# Interface edits in a nanobody designed against a cupin type-2 domain-containing protein

The starting design was a 119-residue nanobody (VHH) modelled against a cupin type-2 domain-containing protein. All structures and changes in binding were computed, and none was measured. Residues are numbered sequentially along each chain, without an antibody numbering scheme.

Target: MDKANIFGNLAKDLTREQFEPIVSTDGVLVERITSKAHVTPAGQWYDQERSEWVMVMQGAAKLEFETGEMLLLKQGDYVNIDSHVKHRVAWTCEQAETIWLAVHY

Starting design: QVQLVESGGGLVQAGGSLRLSCAASGSTDDFYAMGWYRQAPGKQRELVATIYNNGLINYADSVKGRFTISRDNAKNTVYLQMNSLKPEDTAVYYCRHDLPDGLGRRHYWGQGTQVTVSS

In silico complex, binder last:
Amino acid sequence: MDKANIFGNLAKDLTREQFEPIVSTDGVLVERITSKAHVTPAGQWYDQERSEWVMVMQGAAKLEFETGEMLLLKQGDYVNIDSHVKHRVAWTCEQAETIWLAVHY
Amino acid sequence: QVQLVESGGGLVQAGGSLRLSCAASGSTDDFYAMGWYRQAPGKQRELVATIYNNGLINYADSVKGRFTISRDNAKNTVYLQMNSLKPEDTAVYYCRHDLPDGLGRRHYWGQGTQVTVSS
């Protein structure tokens, strides 16, 4: 059993989002995501087999859904995204790292 | 482009062992995860084991304690050691590598290798 801190030991190269698995079972994947100024290109969508509960632990981001809905997420905000609901990262904070905790189930 | 080639399948008696290998060729891109899936006749493809780029490992409940996933230090080859094989393990085994790009849809599949476990 090893203690870790979600704010510690962040990836240094953030030219792309960094995805770090923390826990994986047949039913659950827990991961830390670190972003800085990341944008999913327009017209590209995440479309995932698992549902995803995701929280912004630090920073800020906007999610866009295929319906056109935009959600601004600040520190402490979370959303649950049902499987196959298309979404993308429309914006992440440019001045600081955005740290996400994501749970795929 | 990355191409995945499985090897090591075959016919084995129940209680026996096989070691599957999956070699990646074409690209040196980093991978987020490497894994093995299997598909038995008339069933859907199911996860067997995954090893992530940070060393985290997940096994399906049905193979825990019998199968071991590993990769070599060069990160181009992933292995599945299958011990205590049962007839229920009979399937085509597929290698899968996932990209770290976060789109959730970028991955590569191998062609599959047949594993047959006779009683």
């Amino acid at each position: 059993m090893d203690k870790a801190n979600i704010f510690g030991n962040l990836a240094k190269d953030l030219t792309r989002e960094q995805f770090e698995p923390i826990v994986s079972t047949d039913g659950v994947l827990v991961e830390r995501i670190t972003s800085k100024a990341h944008v999913t290109p327009a017209g590209q969508w995440y479309d995932q087999e698992r549902s995803e509960w995701v929280m912004v632990m630090q920073g800020a981001a906007k999610l866009e859904f295929e319906t056109g809905e935009m959600l601004l997420l600040k520190q402490g905000d979370y959303v649950n995204i049902d499987s196959h609901v298309k979404h993308r990262v429309a914006w992440t904070c440019e001045q600081a790292e955005t740290i996400w905790l994501a749970v795929h189930y | 482009q990355v191409q995945l080639v499985e090897s090591g399948g075959g016919l084995v008696q129940a209680g026996g062992s096989l070691r599957l290998s999956c070699a990646a060729s074409g690209s040196t891109d980093d991978f987020y995860a490497m894994g093995w899936y299997r598909q038995a006749p008339g069933k859907q493809r199911e996860l067997v084991a995954t090893i992530y780029n940070n060393g985290l490992i997940n096994y399906a409940d049905s193979v825990k304690g019998r199968f071991t996933i590993s990769r070599d230090n060069a990160k181009n080859t992933v292995y599945l050691q299958m011990n205590s094989l049962k007839p229920e393990d009979t399937a085509v085994y597929y290698c899968r590598h996932d990209l770290p790009d976060g789109l959730g849809r970028r991955h590569y599949w191998g062609q599959g290798t047949q594993v047959t476990v006779s009683s």

The binder's CDR1 and CDR2 lay across the target's strands around F19–T25, L29 and E31, while CDR3 reached the loop residue Y46. Each trial was compared with the reference, the best design so far, which was initially the starting design.

## Trial 1: N54→F + L56→F + D101→Y

Binder N54 hydrogen-bonded to the backbone of target P21, L56 rested on target P21 and V23, and D101 grazed target F19. Predicted affinity decreased sharply. The variant could not be placed reliably, perhaps because it lacked the N54 bond or the rings were too bulky.

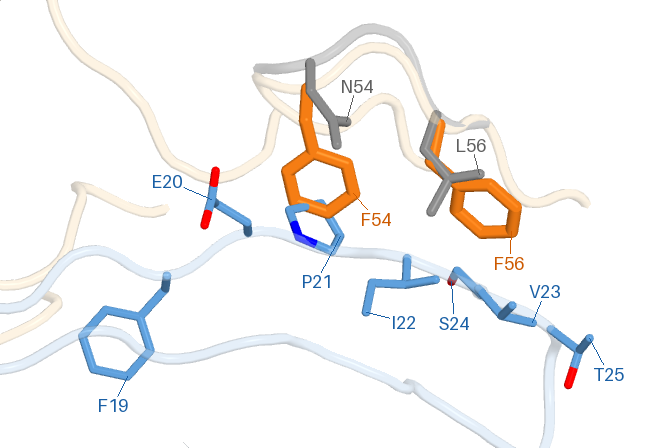
N54→F and L56→F near target F19–T25, overlaid on the reference pose, with old side chains gray, new ones orange and target residues blue. These views use one predicted model apiece and draw its polar contacts as dashes; the text goes by what most predictions agree on, which may be fewer bonds.

## Trial 2: Y32→W + P100→R + L103→A

Binder Y32 packed against target F19 and P21 and hydrogen-bonded to E31. Binder P100 brushed target F19, and L103 lay on target Y46. The combination was computed to be strongly unfavorable. Its pose was uncertain, and no single edit could be blamed.

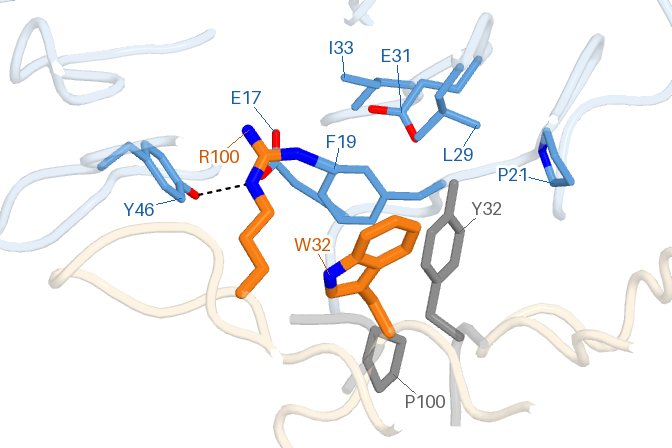
Y32→W and P100→R with target F19, P21, E31 and Y46.

## Trial 3: P100→L

Binder P100 made only marginal contact with target F19. Predicted affinity was essentially unchanged, and the edit was not kept. Leucine packed against F19, but binder G102 lost its backbone hydrogen bond to target Y46, which may have offset the gain.

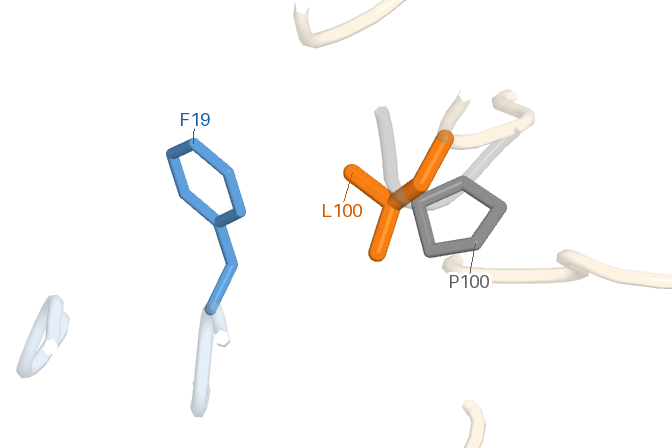
P100→L beside target F19.

## Trial 4: N54→I

Binder N54 both packed on target P21 and hydrogen-bonded to its backbone. Replacing it caused a large decrease in predicted affinity and left no dependable pose. Isoleucine offers packing but no side-chain hydrogen bond, suggesting that the amide mattered.

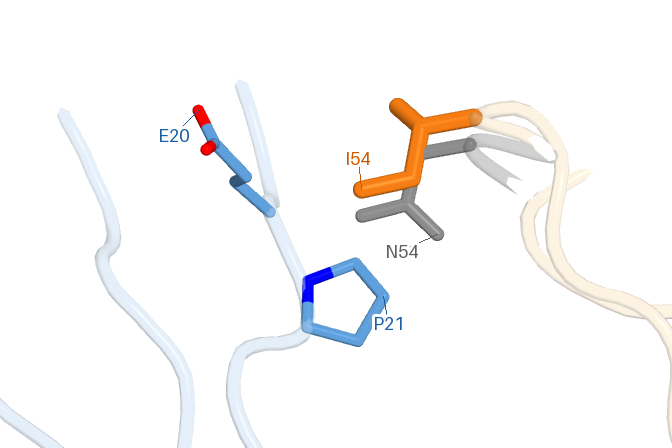
N54→I beside target E20 and P21.

## Trial 5: G104→F

Binder G104 sat at the edge of contact with target Y46. The edit was computed to be unfavorable. No trustworthy pose emerged, possibly because CDR3 needed glycine's small size or backbone freedom.

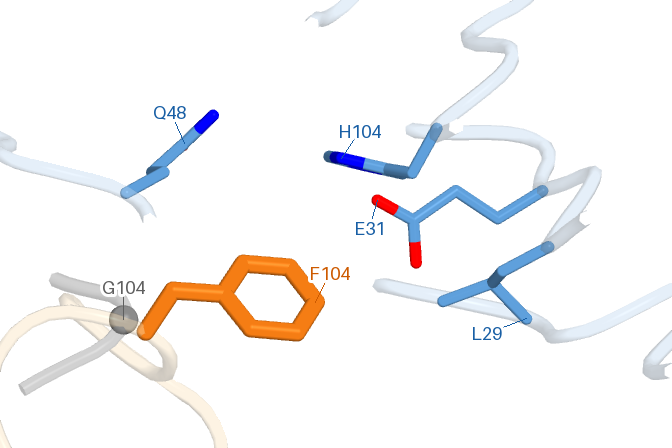
G104→F near target L29, E31, Q48 and H104.

## Trial 6: Y32→A + R105→S

Binder Y32 engaged target F19, P21 and E31, whereas R105 had no persistent partner. Predicted affinity fell steeply. The binding geometry was unresolved, and removal of the tyrosine was the likelier cause, though it was not tested alone.

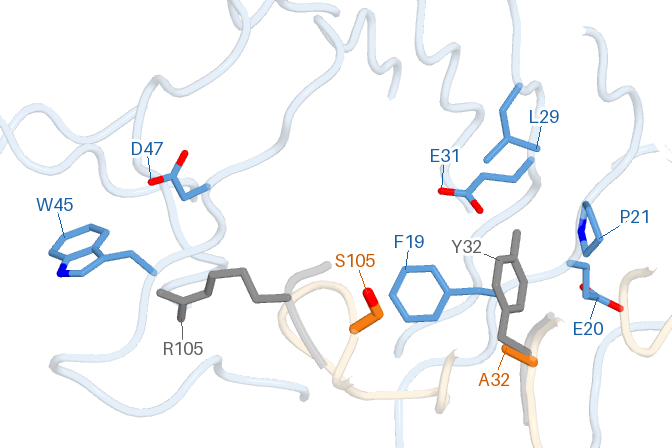
Y32→A and R105→S overlaid on the reference pose, with target F19, P21, E31 and W45.

## Trial 7: Y32→L + N54→I

Binder Y32 and N54 both touched target P21 and hydrogen-bonded to E31 and the P21 backbone, respectively. The pair was computed to be highly unfavorable, with no settled pose. Because N54→I had done this alone, the effect of Y32→L remained unknown.

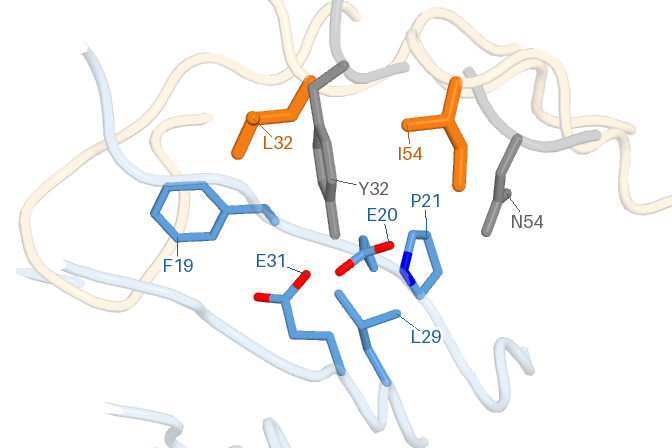
Y32→L and N54→I around target F19, P21 and E31.

## Trial 8: Y52→I + L56→M

Binder Y52 covered target P21, S24 and L29 and hydrogen-bonded to S24, while L56 lay against target P21 and V23. A large decrease in predicted affinity followed. The variant's placement was unreliable, plausibly because isoleucine supplied neither the ring nor the hydroxyl, although methionine may have contributed.

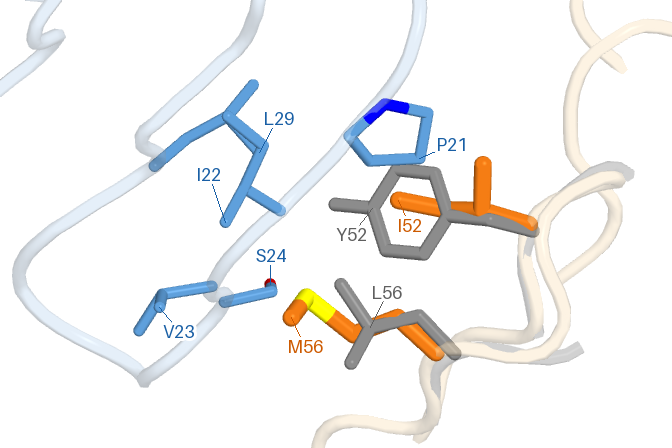
Y52→I and L56→M overlaid on the reference pose, beside target P21–S24 and L29.

## Trial 9: G102→D + L103→F + R105→T

Binder G102 hydrogen-bonded through its backbone to target Y46, L103 packed on the same tyrosine, and R105 lacked a stable contact. Together the edits were computed to be very unfavorable. Without a credible pose, the contacts offered no explanation.

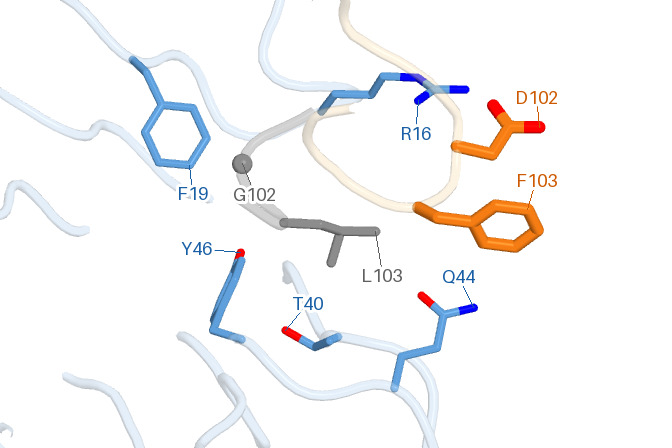
G102→D and L103→F overlaid on the reference pose, near target T40, Q44 and Y46.

## Trial 10: N53→Y

Binder N53 only skimmed target P21. Predicted affinity increased, and this variant became the reference. Y53 packed against P21 and hydrogen-bonded to the backbone of target F19. Aromatic rings pair well with proline, and these additions apparently outweighed the loss of binder G102's bond to target Y46.

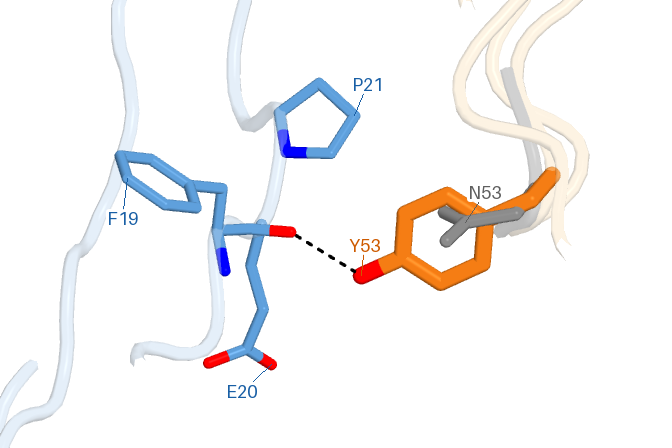
N53→Y beside target F19, E20 and P21.

## Trial 11: Y32→F + N58→A

Binder Y32 contacted target F19 and P21 and hydrogen-bonded to E31, while N58 rested on target S24 and T25. Predicted affinity dropped substantially, and the pose became uncertain. Phenylalanine retained the ring, so the missing hydroxyl, the shorter residue 58 or both may have been responsible.

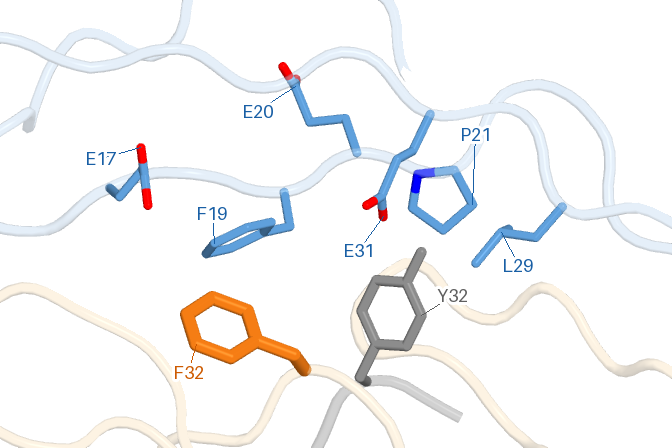
Y32→F with target F19, P21, L29 and E31.

## Trial 12: P100→V + H107→Y

In the reference, binder P100 lightly contacted target R16, and H107 had no consistent partner. The pair was computed to be favorable and was carried forward. V100 packed against target F19, while Y107 made no lasting contact. Binder L103 moved from target Q44 and Y46 to P41, and binder R105 gained hydrogen bonds to target Q48 and H104. This CDR3 rearrangement may explain the gain, which could not be assigned to either edit.

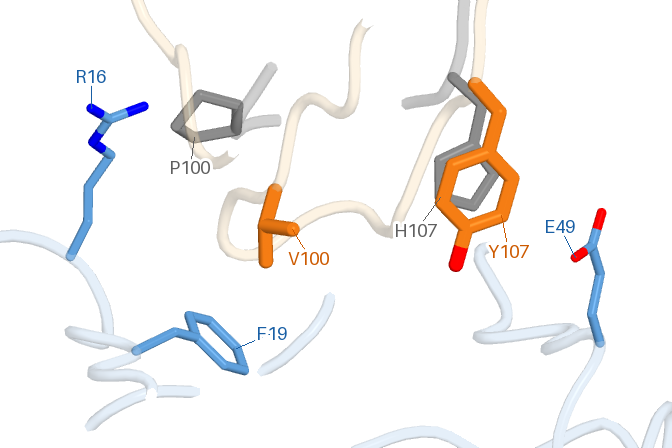
P100→V and H107→Y with target R16, F19 and E49.

## Trial 13: Y52→G

Binder Y52 packed across target P21, S24 and L29, with a hydrogen bond to S24. Predicted affinity decreased greatly. No reliable pose remained, consistent with the removal of all these side-chain contacts.

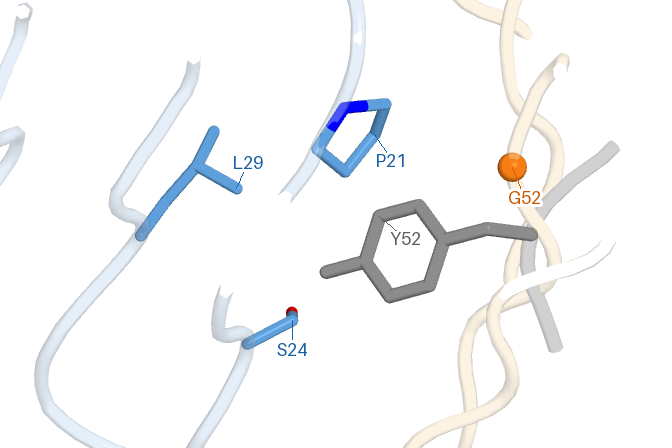
Y52→G opposite target P21, S24 and L29.

## Trial 14: Y52→W

The same binder tyrosine, hydrogen-bonded to target S24, was exchanged for a larger aromatic residue. This was computed to be strongly unfavorable. The complex was poorly defined, suggesting that tryptophan could not reproduce tyrosine's fit or the position of its hydroxyl.

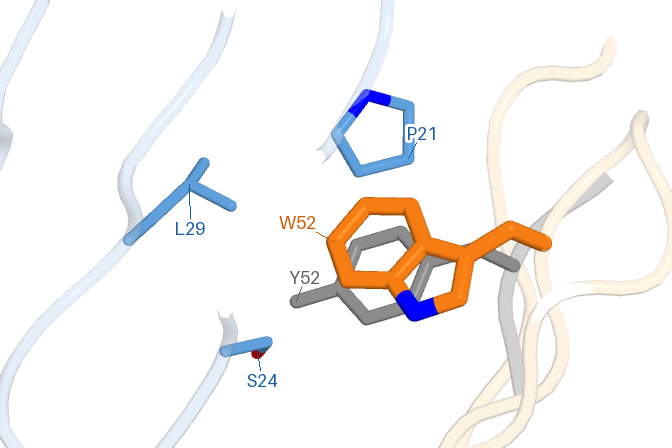
Y52→W against target P21, S24 and L29.

## Trial 15: Y52→N

Here a small polar residue replaced binder Y52 opposite target P21, S24 and L29. Again predicted affinity decreased steeply, and the placement was doubtful. Taken together, the variants at this position implied a need for both tyrosine's shape and its hydrogen bond.

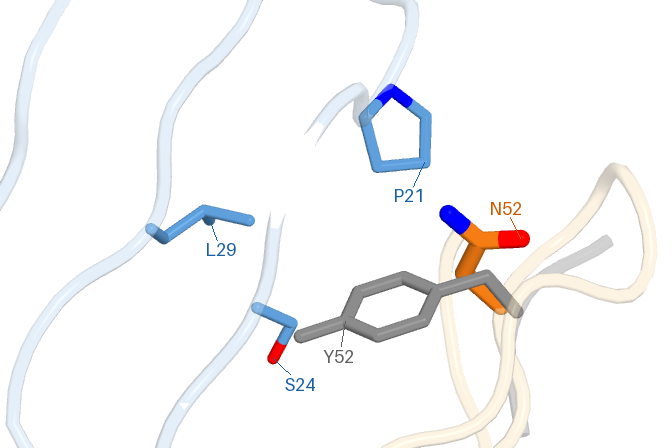
Y52→N overlaid on the reference pose, near target P21, S24 and L29.

## Trial 16: V100→Y

Binder V100 packed against target F19. Predicted affinity decreased. Y100 kept that contact and hydrogen-bonded to target Y46, while binder D101 gained a backbone bond to target R16 and L103 touched target Q44. However, binder R105 lost its bonds to target Q48 and H104. The larger side chain may have shifted CDR3, costing more than it added.

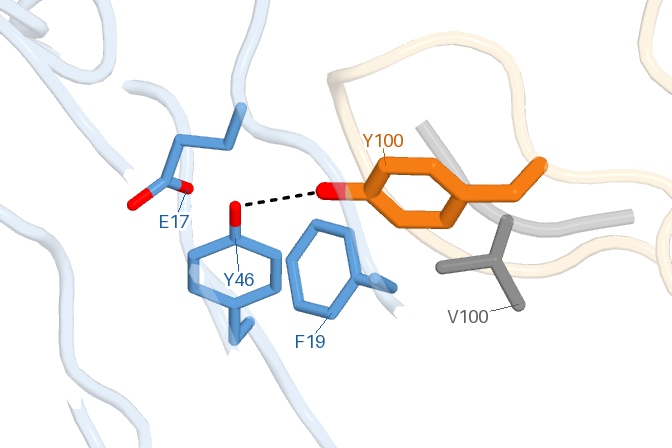
V100→Y near target E17, F19 and Y46.

## Trial 17: D30→N + L99→Y + G102→N

Binder D30 formed a salt bridge with target R16, L99 had no regular contact, and G102 grazed target H38, T40 and Y46. The set was computed to be favorable and became the reference. N30 gave up the salt bridge, and Y99 found no stable partner. N102 hydrogen-bonded to the backbone of target V39 and, through its own backbone, to T40. Binder D101 also gained a backbone bond to target Y46. These bonds plausibly anchored CDR3, although no edit was isolated.

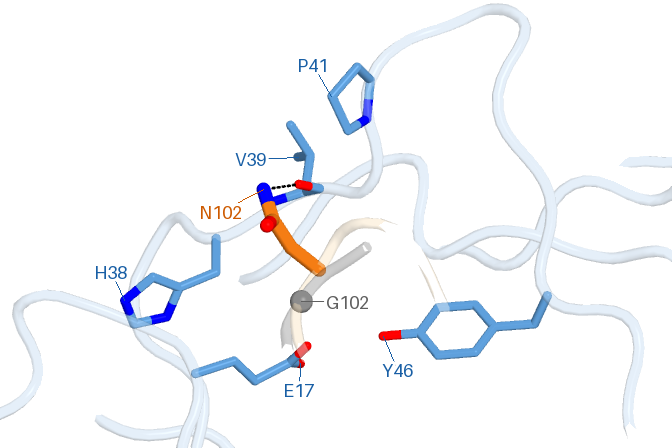
G102→N near target H38, V39, P41 and Y46.

## Final design

The best design came from trial 17 and carried D30→N + N53→Y + L99→Y + P100→V + G102→N + H107→Y. Its predicted affinity was much higher than that of the starting design, and its interface was modelled with confidence.

Final sequence: QVQLVESGGGLVQAGGSLRLSCAASGSTDNFYAMGWYRQAPGKQRELVATIYYNGLINYADSVKGRFTISRDNAKNTVYLQMNSLKPEDTAVYYCRHDYVDNLGRRYYWGQGTQVTVSS

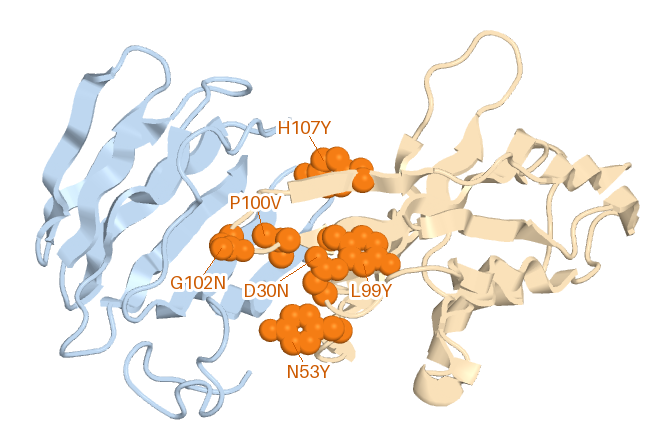
The final complex, with the target pale blue, the binder pale orange and side chains that differ from the start shown as orange spheres.

## What the predictions favored

On the target's F19–T25 strand, the predictions favored binder side chains that both pack and hydrogen-bond. Y52 bonded to target S24, Y53 to the F19 backbone and N54 to the P21 backbone, and all three packed on P21. Binder Y32 linked the same patch to target E31, with L56 and N58 packing further along the strand. Every variant that altered these three was strongly unfavorable in the model, but only in combination with other edits.

In CDR3, the preferred design placed a compact hydrophobic residue at 100 against target F19, asparagine at 102 beside target V39 and T40, and leucine at 103 on target P41. Binder arginines met the acidic residues: R96 paired with target E49, and R105 paired with E31 while hydrogen-bonding to Q48 and H104. Binder Y107 and framework L47 added packing on target E49 and D26, respectively.

The predictions argued against replacing binder Y52, making N54 hydrophobic, or placing the tested aromatics at 100 (tyrosine) and 104 (phenylalanine). A new contact was not enough when the same edit cost hydrogen bonds that appeared to hold CDR3 in place.